Biochemist: The target is plasmid stabilization protein ParE from Pseudomonadota: MVKPWRLTPLAEGNLADIAVWTVDGFGQAQAIHYRDALIARINALAAGVLPHPRPCSVLMQPRSSISRLTYFREGGHYIIMRETDELLEIIGFLHESSNLPDLLEALS

The starting binder is a nanobody, numbered sequentially along its chain: QLQLVESGGGLVQAGGSMRLSCAASGSSSYDAAGWHRQAPGKQRELVAAIFGTFKFYDDSVKGRFTISRDNTKNTVYLQMNSLKVEDTAVYYCARKPFSPSARLYWGQGTQVTVSS

Computed backbone of the complex, before any changes:
């Protein structure tokens, strides 16, 4: 039914950094709302609900593609994932303005 | 150094509409932006915020206020409809650049006065 999912240590750190940043900018209530939006998106992706994530190779052209990483944009971040038959693994949360090809290459 | 200039404030009758603008100049990015307000004798409170596709509104303004941004002009807007006397305040634009160490930047404020 719903595929189990987990955060990597890197993704946990990214999420913690996002929380600090949003609290500092806009307060605790807004930070919680944004975190909940990210988690709700992950739950929908794990359940297979449309829209589906896209391959990260689309973001990395013309570099070598990463065969199993996918992404989904929620809010101001890309949720980076690796999916197997048994698990949806959340690899990271990358800000939309970051140098995505370099960061995605490092994650693979 | 990010500088924020609010404009569009003034006097308006209750039930009226007004649009505030916040133009940013400098090298900073447009990661998160918000509008705060401070009425006399009250604490400054967040009214609305925008961050990518995410938007937040205080309950007192939901359905009446709309935050938006135009990245080509590096400008954030607050459209205020169905204004009430209790919306009278100085409205401040705030921006928080992407960098984890970046501080919150504030404009000087623009007065909005809603008369009955």
């Amino acid at each position: 039914m719903v595929k189990p999912w987990r955060l990597t240590p890197l993704a946990e750190g990214n999420l913690a950094d996002i929380a600090v940043w949003t609290v500092d900018g806009f307060g605790q209530a807004q930070a919680i709302h944004y975190r909940d939006a990210l988690i709700a998106r992950i739950n929908a992706l794990a359940a297979g609900v449309l829209p589906h994530p896209r391959p990260c190779s689309v973001l990395m052209q013309p570099r070598s593609s990463i065969s199993r990483l996918t992404y989904f944009r929620e809010g101001g971040h890309y949720i980076i994932m690796r999916e197997t038959d048994e698990l949806l693994e959340i690899i990271g949360f990358l800000h939309e303005s970051s140098n995505l090809p370099d960061l995605l290459e490092a994650l693979s | 150094q990010l500088q924020l200039v609010e404009s569009g404030g003034g006097l308006v009758q209750a039930g009226g509409s007004m649009r505030l603008s916040c133009a940013a100049s400098g090298s900073s990015s447009y990661d998160a932006a918000g509008w705060h307000r401070q009425a006399p004798g009250k604490q400054r409170e967040l009214v609305a915020a925008i961050f990518g596709t995410f938007k937040f509104y205080d309950d007192s303004v939901k359905g009446r206020f709309t935050i938006s941004r135009d990245n080509t002009k590096n400008t954030v807007y607050l459209q205020m409809n169905s204004l009430k006397v209790e919306d009278t305040a100085v409205y401040y634009c705030a921006r928080k650049p992407f960098s984890p160490s970046a501080r919150l930047y504030w404009g000087q404020g623009t007065q909005v006065t809603v008369s009955s």

Structural biologist: Nothing here is measured; the structures and all effects on binding are computed predictions.

Biochemist: Is A32I/G52H in the binder a good idea or a bad one for binding?

Structural biologist: A bad one; predicted binding drops. Both swaps add bulk at small residues, in CDR1 and CDR2 respectively. Neither design docks reliably, so contacts cannot explain the loss. The starting sequence remains our reference, the best design so far.

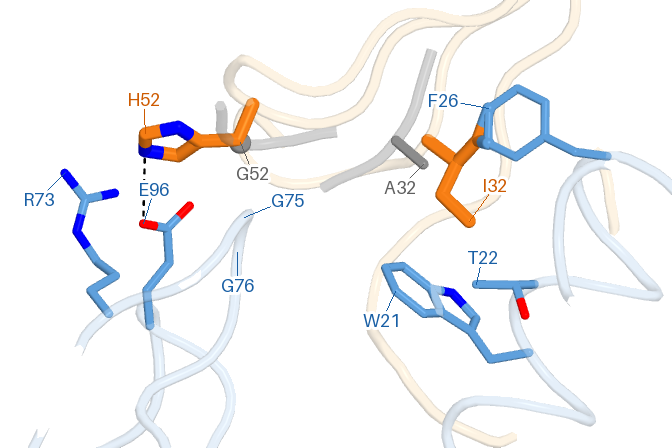
A32I/G52H near target W21, F26 and G75, with old side chains gray, new ones orange and target residues blue. Only one of the repeated predictions is pictured each time, with dashes for its possible hydrogen bonds; some don't hold up in repeat predictions, and the text doesn't count them.

Biochemist: Is F54V/K96Q expected to increase affinity?

Structural biologist: No, a decrease is expected. CDR2 loses an aromatic ring and CDR3 a positive charge, but with the binder's placement uncertain, I cannot blame either.

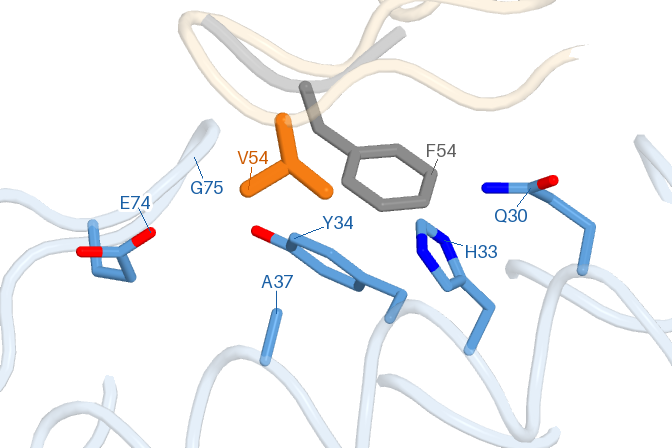
F54V beside target H33, Y34 and A37.

Biochemist: Would the binder hold on more firmly with L104T?

Structural biologist: No, about as firmly as before, by prediction. The smaller, polar threonine in CDR3 makes no consistent contact with the target, and the swap is not kept.

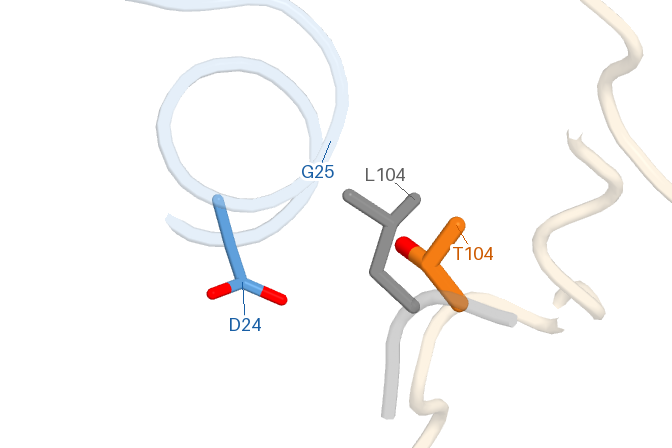
L104T near target D24 and G25.

Biochemist: Does K96T/L104V reduce the hold?

Structural biologist: Yes, the modelled hold is reduced. Both CDR3 side chains become shorter and branch near the backbone, and a charge disappears. There is no dependable pose to interpret.

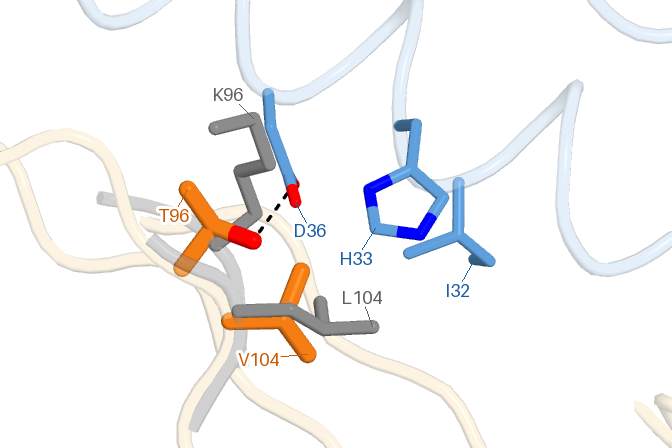
K96T/L104V near target I32, H33 and D36, with the old binder laid onto the new pose.

Biochemist: And L104V alone, good idea or bad?

Structural biologist: Neither, really; predicted binding holds steady, and the reference stays. Valine rests against target G25. That it is tolerated suggests the previous loss comes from K96T, alone or in combination.

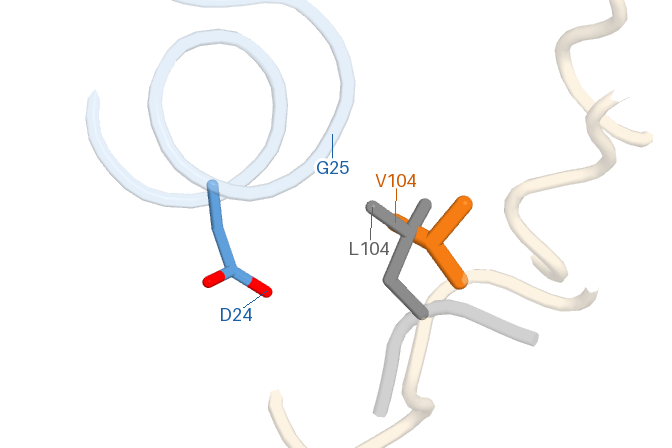
L104V beside target D24 and G25.

Biochemist: Should we expect S101G to raise affinity?

Structural biologist: No change is expected. Glycine removes a hydroxyl and may loosen CDR3, but it forms no lasting target contact. Serine stays.

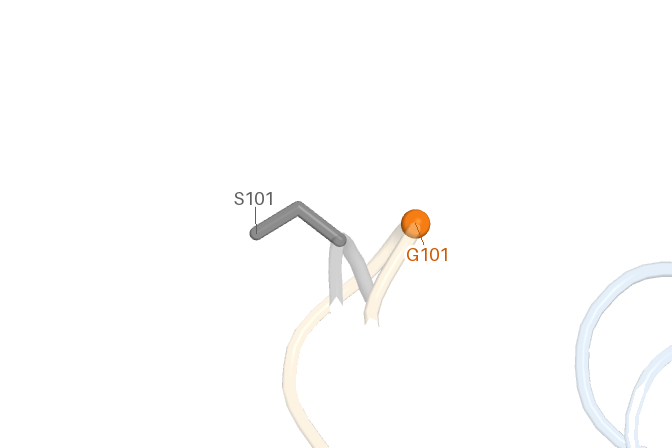
S101G, with no target residue close enough to draw.

Biochemist: Would F56H give a firmer grip?

Structural biologist: No, a weaker one is predicted. This CDR2 ring becomes smaller and more polar, though without a trustworthy pose the cause stays open.

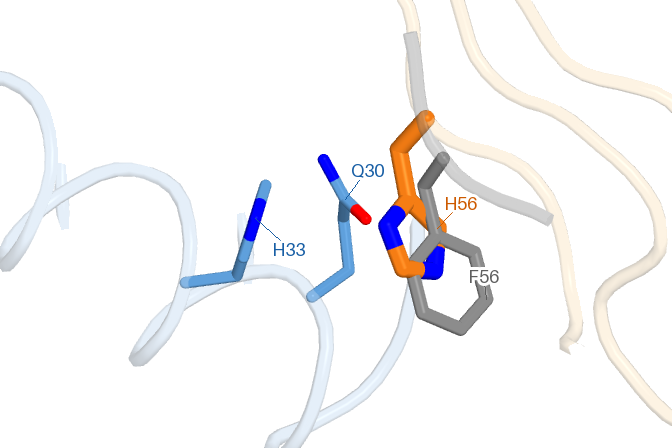
F56H near target Q30 and H33.

Biochemist: Does D31L/T53Q weaken the hold?

Structural biologist: Yes, the computed hold weakens. CDR1 trades an acid for a hydrophobic side chain, and CDR2 gets a longer polar one. Again, the docking is too uncertain to say why.

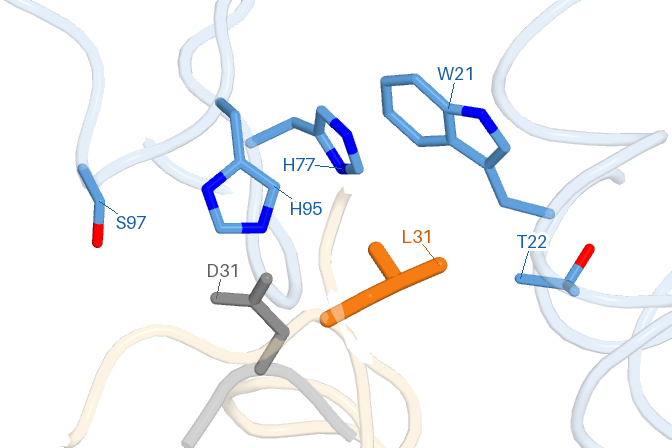
D31L near target W21, H77 and H95.

Biochemist: A49L: good or bad for binding?

Structural biologist: Good; predicted affinity rises sharply. Where the reference has no settled pose, this variant has one, with the CDR2 leucine against target F26 and Q30. Its longer hydrophobic side chain plausibly reaches a surface that alanine cannot. This becomes the reference.

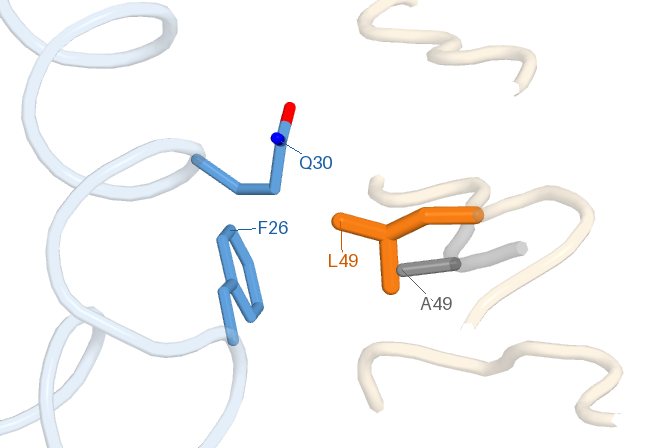
A49L beside target F26 and Q30.

Biochemist: Is F56H/P97S expected to improve on that?

Structural biologist: No, lower affinity is expected. Binder F56 lies against target Q30; histidine keeps that contact, adds a hydrogen bond to it and touches target H33. In CDR3, position 97 retains its backbone hydrogen bond to target W21, while L104 gains contact with target F26. Those contacts don't explain the loss. Burying a polar ring or giving up proline's rigidity might.

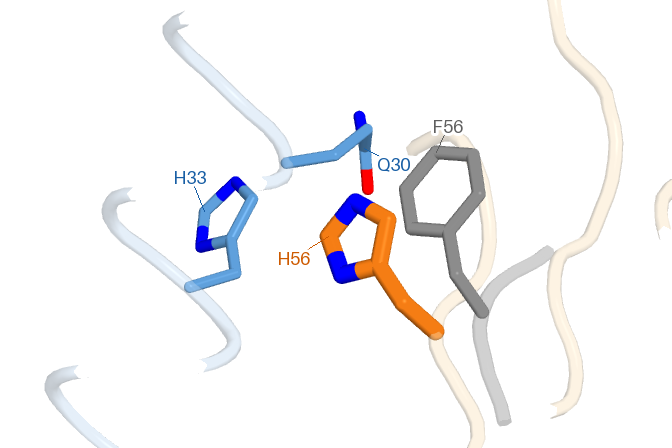
F56H beside target Q30 and H33.

Biochemist: With Y30K/F54Y, would the binder hold more firmly?

Structural biologist: Yes, more firmly in the prediction. In CDR1, lysine meets target E96 and S97 just as tyrosine does, and its charge may suit the glutamate. At binder 54, the ring stays against target H33 and Y34, loses A37 and gains a hydrogen bond to H33, presumably through the new hydroxyl.

Elsewhere, binder F98 picks up target G76 and E96, binder L104 meets target F26, and binder F51 leaves target G76, H77 and H95. Neither swap can take sole credit, and both enter the reference.

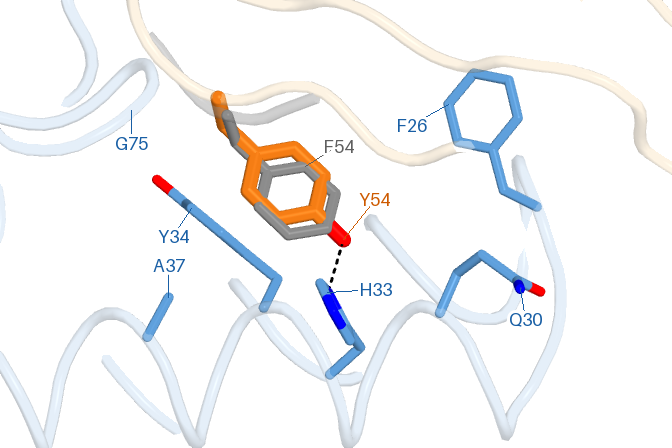
F54Y among target Q30, H33, Y34 and A37.

Biochemist: Does L104T reduce the hold in this setting?

Structural biologist: No, the predicted hold is essentially unaffected. Leucine's contact with target F26 gives way to a faint brush with D24 and G25, so that packing seems dispensable. The reference is unchanged.

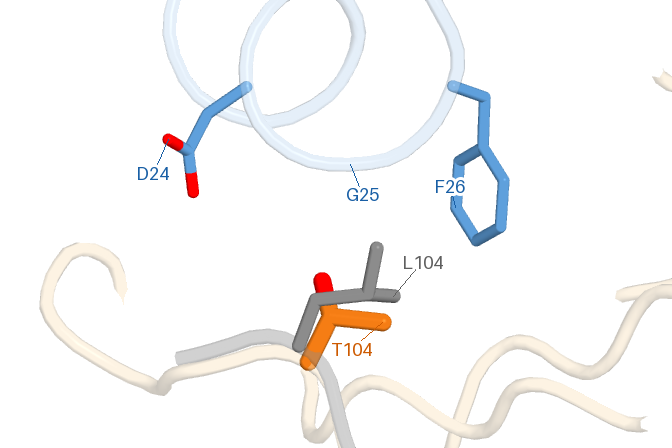
L104T near target D24, G25 and F26.

Biochemist: Is L104M a good idea or a bad one?

Structural biologist: Neither; modelled binding stays level. Flexible methionine reaches target G25 as well as F26, to no evident benefit, so leucine stays.

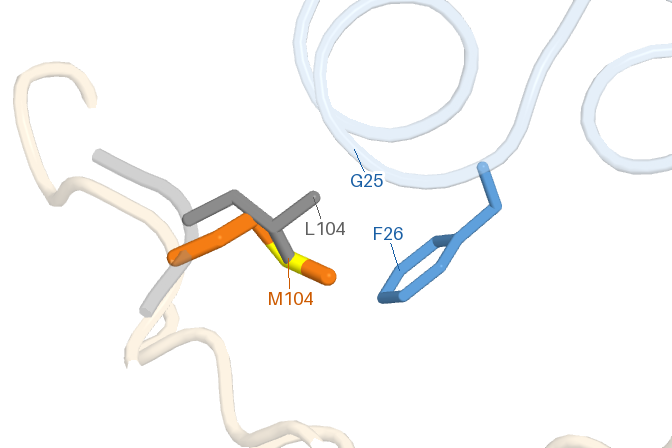
L104M beside target G25 and F26.

Biochemist: Is higher affinity expected from A32H/K96R?

Structural biologist: No, a large decrease is expected. In the reference, binder A32 nestles against target W21 and F26, and binder K96 lies along target W21, G25 and F26. The variant no longer docks reliably. Larger side chains may crowd this shared aromatic patch, even though arginine preserves the charge, but their effects cannot be separated.

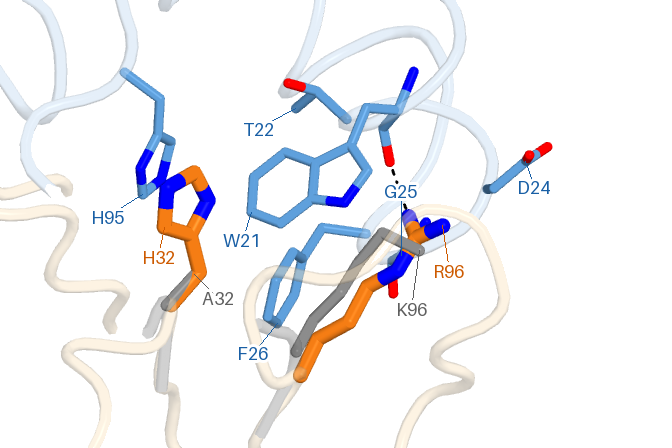
A32H/K96R around target W21, D24, G25 and F26.

Biochemist: Would L49A/L104T make the grip firmer?

Structural biologist: Yes, a firmer grip is predicted. Back as alanine, binder 49 gives up target F26 and only grazes Q30, while binder 104 shifts from target F26 to G25. Meanwhile, binder F51 gains target T22, F26 and Q30, so perhaps removing the leucines lets its ring settle in.

L104T alone is neutral on this reference, which points to L49A or the pairing. A residue that helps early can apparently become unnecessary after other changes. Both swaps are carried forward.

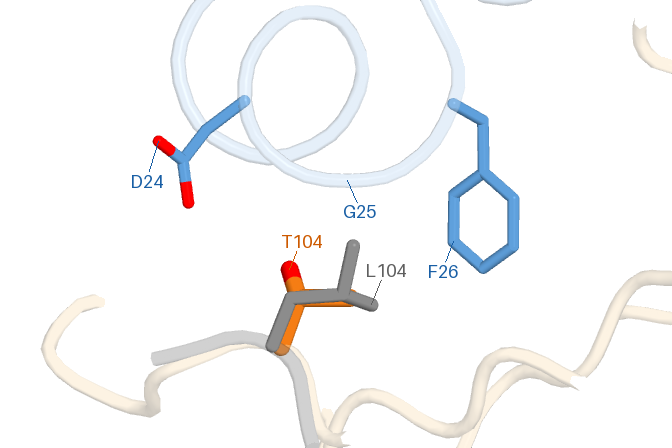
L104T beside target D24, G25 and F26.

Biochemist: Does G52K/Y54D loosen the hold?

Structural biologist: Yes, the computed hold is greatly reduced. Binder G52 skims the target loop at G75 and G76, while binder Y54 hydrogen-bonds to target Q30 and H33 and lies against H33, Y34 and A37. The variant has no convincing pose. Lysine may not fit beside the loop, and aspartate cannot supply a ring's broad surface; either could be responsible.

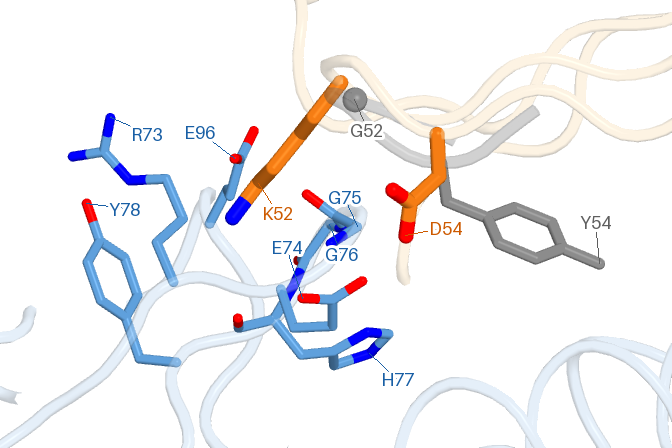
G52K/Y54D near target E74, G75 and G76, with the variant laid onto the reference pose.

Biochemist: T53V/S99A: good idea or bad?

Structural biologist: Bad; predicted binding falls steeply. Binder T53 hydrogen-bonds to the backbone of target G75, whereas valine, similar in shape but lacking the hydroxyl, makes no stable contact. In CDR3, S99's backbone hydrogen bond to target W21 gives way to glancing contacts with target W21, H95 and S97. Alanine has the same backbone, so the loop probably shifts.

Binder Y54 also loses its bond to target Q30, and binder F98 its contact with target H77. I cannot apportion the damage between the swaps.

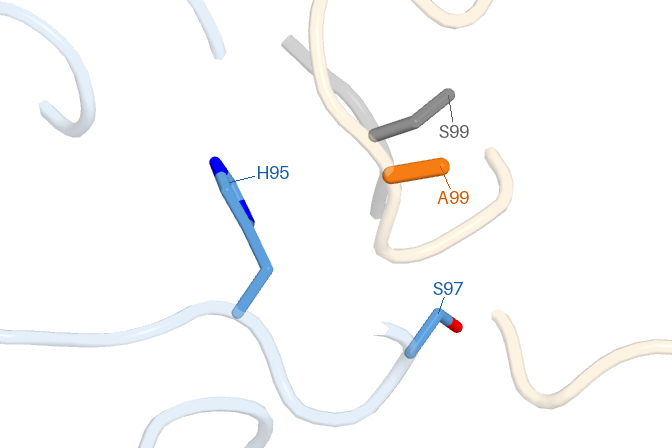
S99A near target H95 and S97.

Biochemist: Which design is best overall?

Structural biologist: The one carrying Y30K/F54Y/L104T, with position 49 back at alanine. It has a confidently modelled interface and far better predicted binding than the start: QLQLVESGGGLVQAGGSMRLSCAASGSSSKDAAGWHRQAPGKQRELVAAIFGTYKFYDDSVKGRFTISRDNTKNTVYLQMNSLKVEDTAVYYCARKPFSPSARTYWGQGTQVTVSS

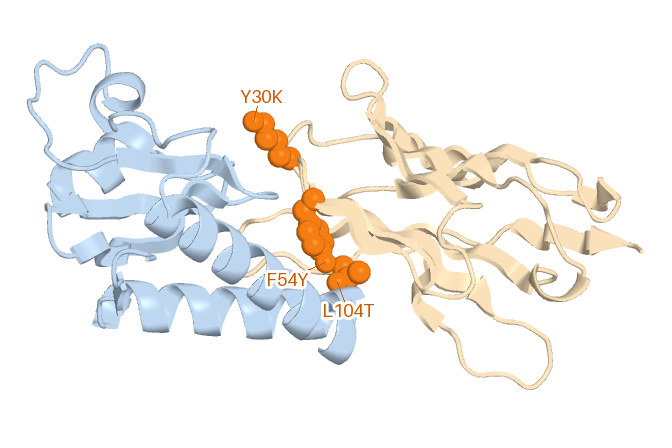
The final complex, with the target pale blue, the binder pale orange and the Y30K/F54Y/L104T side chains as orange spheres.

Biochemist: So what does this target want from a binder?

Structural biologist: The predictions favor aromatic packing supported by well-placed hydrogen bonds. Target W21 and F26 are covered by the binder's small A32, aromatic F51 and long K96, which also forms a salt bridge with target D24. The target helix bearing Q30 and H33 takes rings at binder 54 and 56, preferably tyrosine and phenylalanine. Binder F98 spans target W21, G76, H77 and H95, though its role, like F51's, is inferred from contacts alone.

On the polar side, they favor binder T53 bonding to target G75, a CDR3 shape that preserves the backbone bonds from P97 and S99 to target W21, and possibly binder K30 beside target E96. Binder 104 tolerates several side chains, and the best size at 49 depends on context. The things to avoid, each seen only in paired swaps, are added bulk at binder 32 or 52, replacing K96, losing the ring at 54, and removing the hydroxyls at 53 and 99.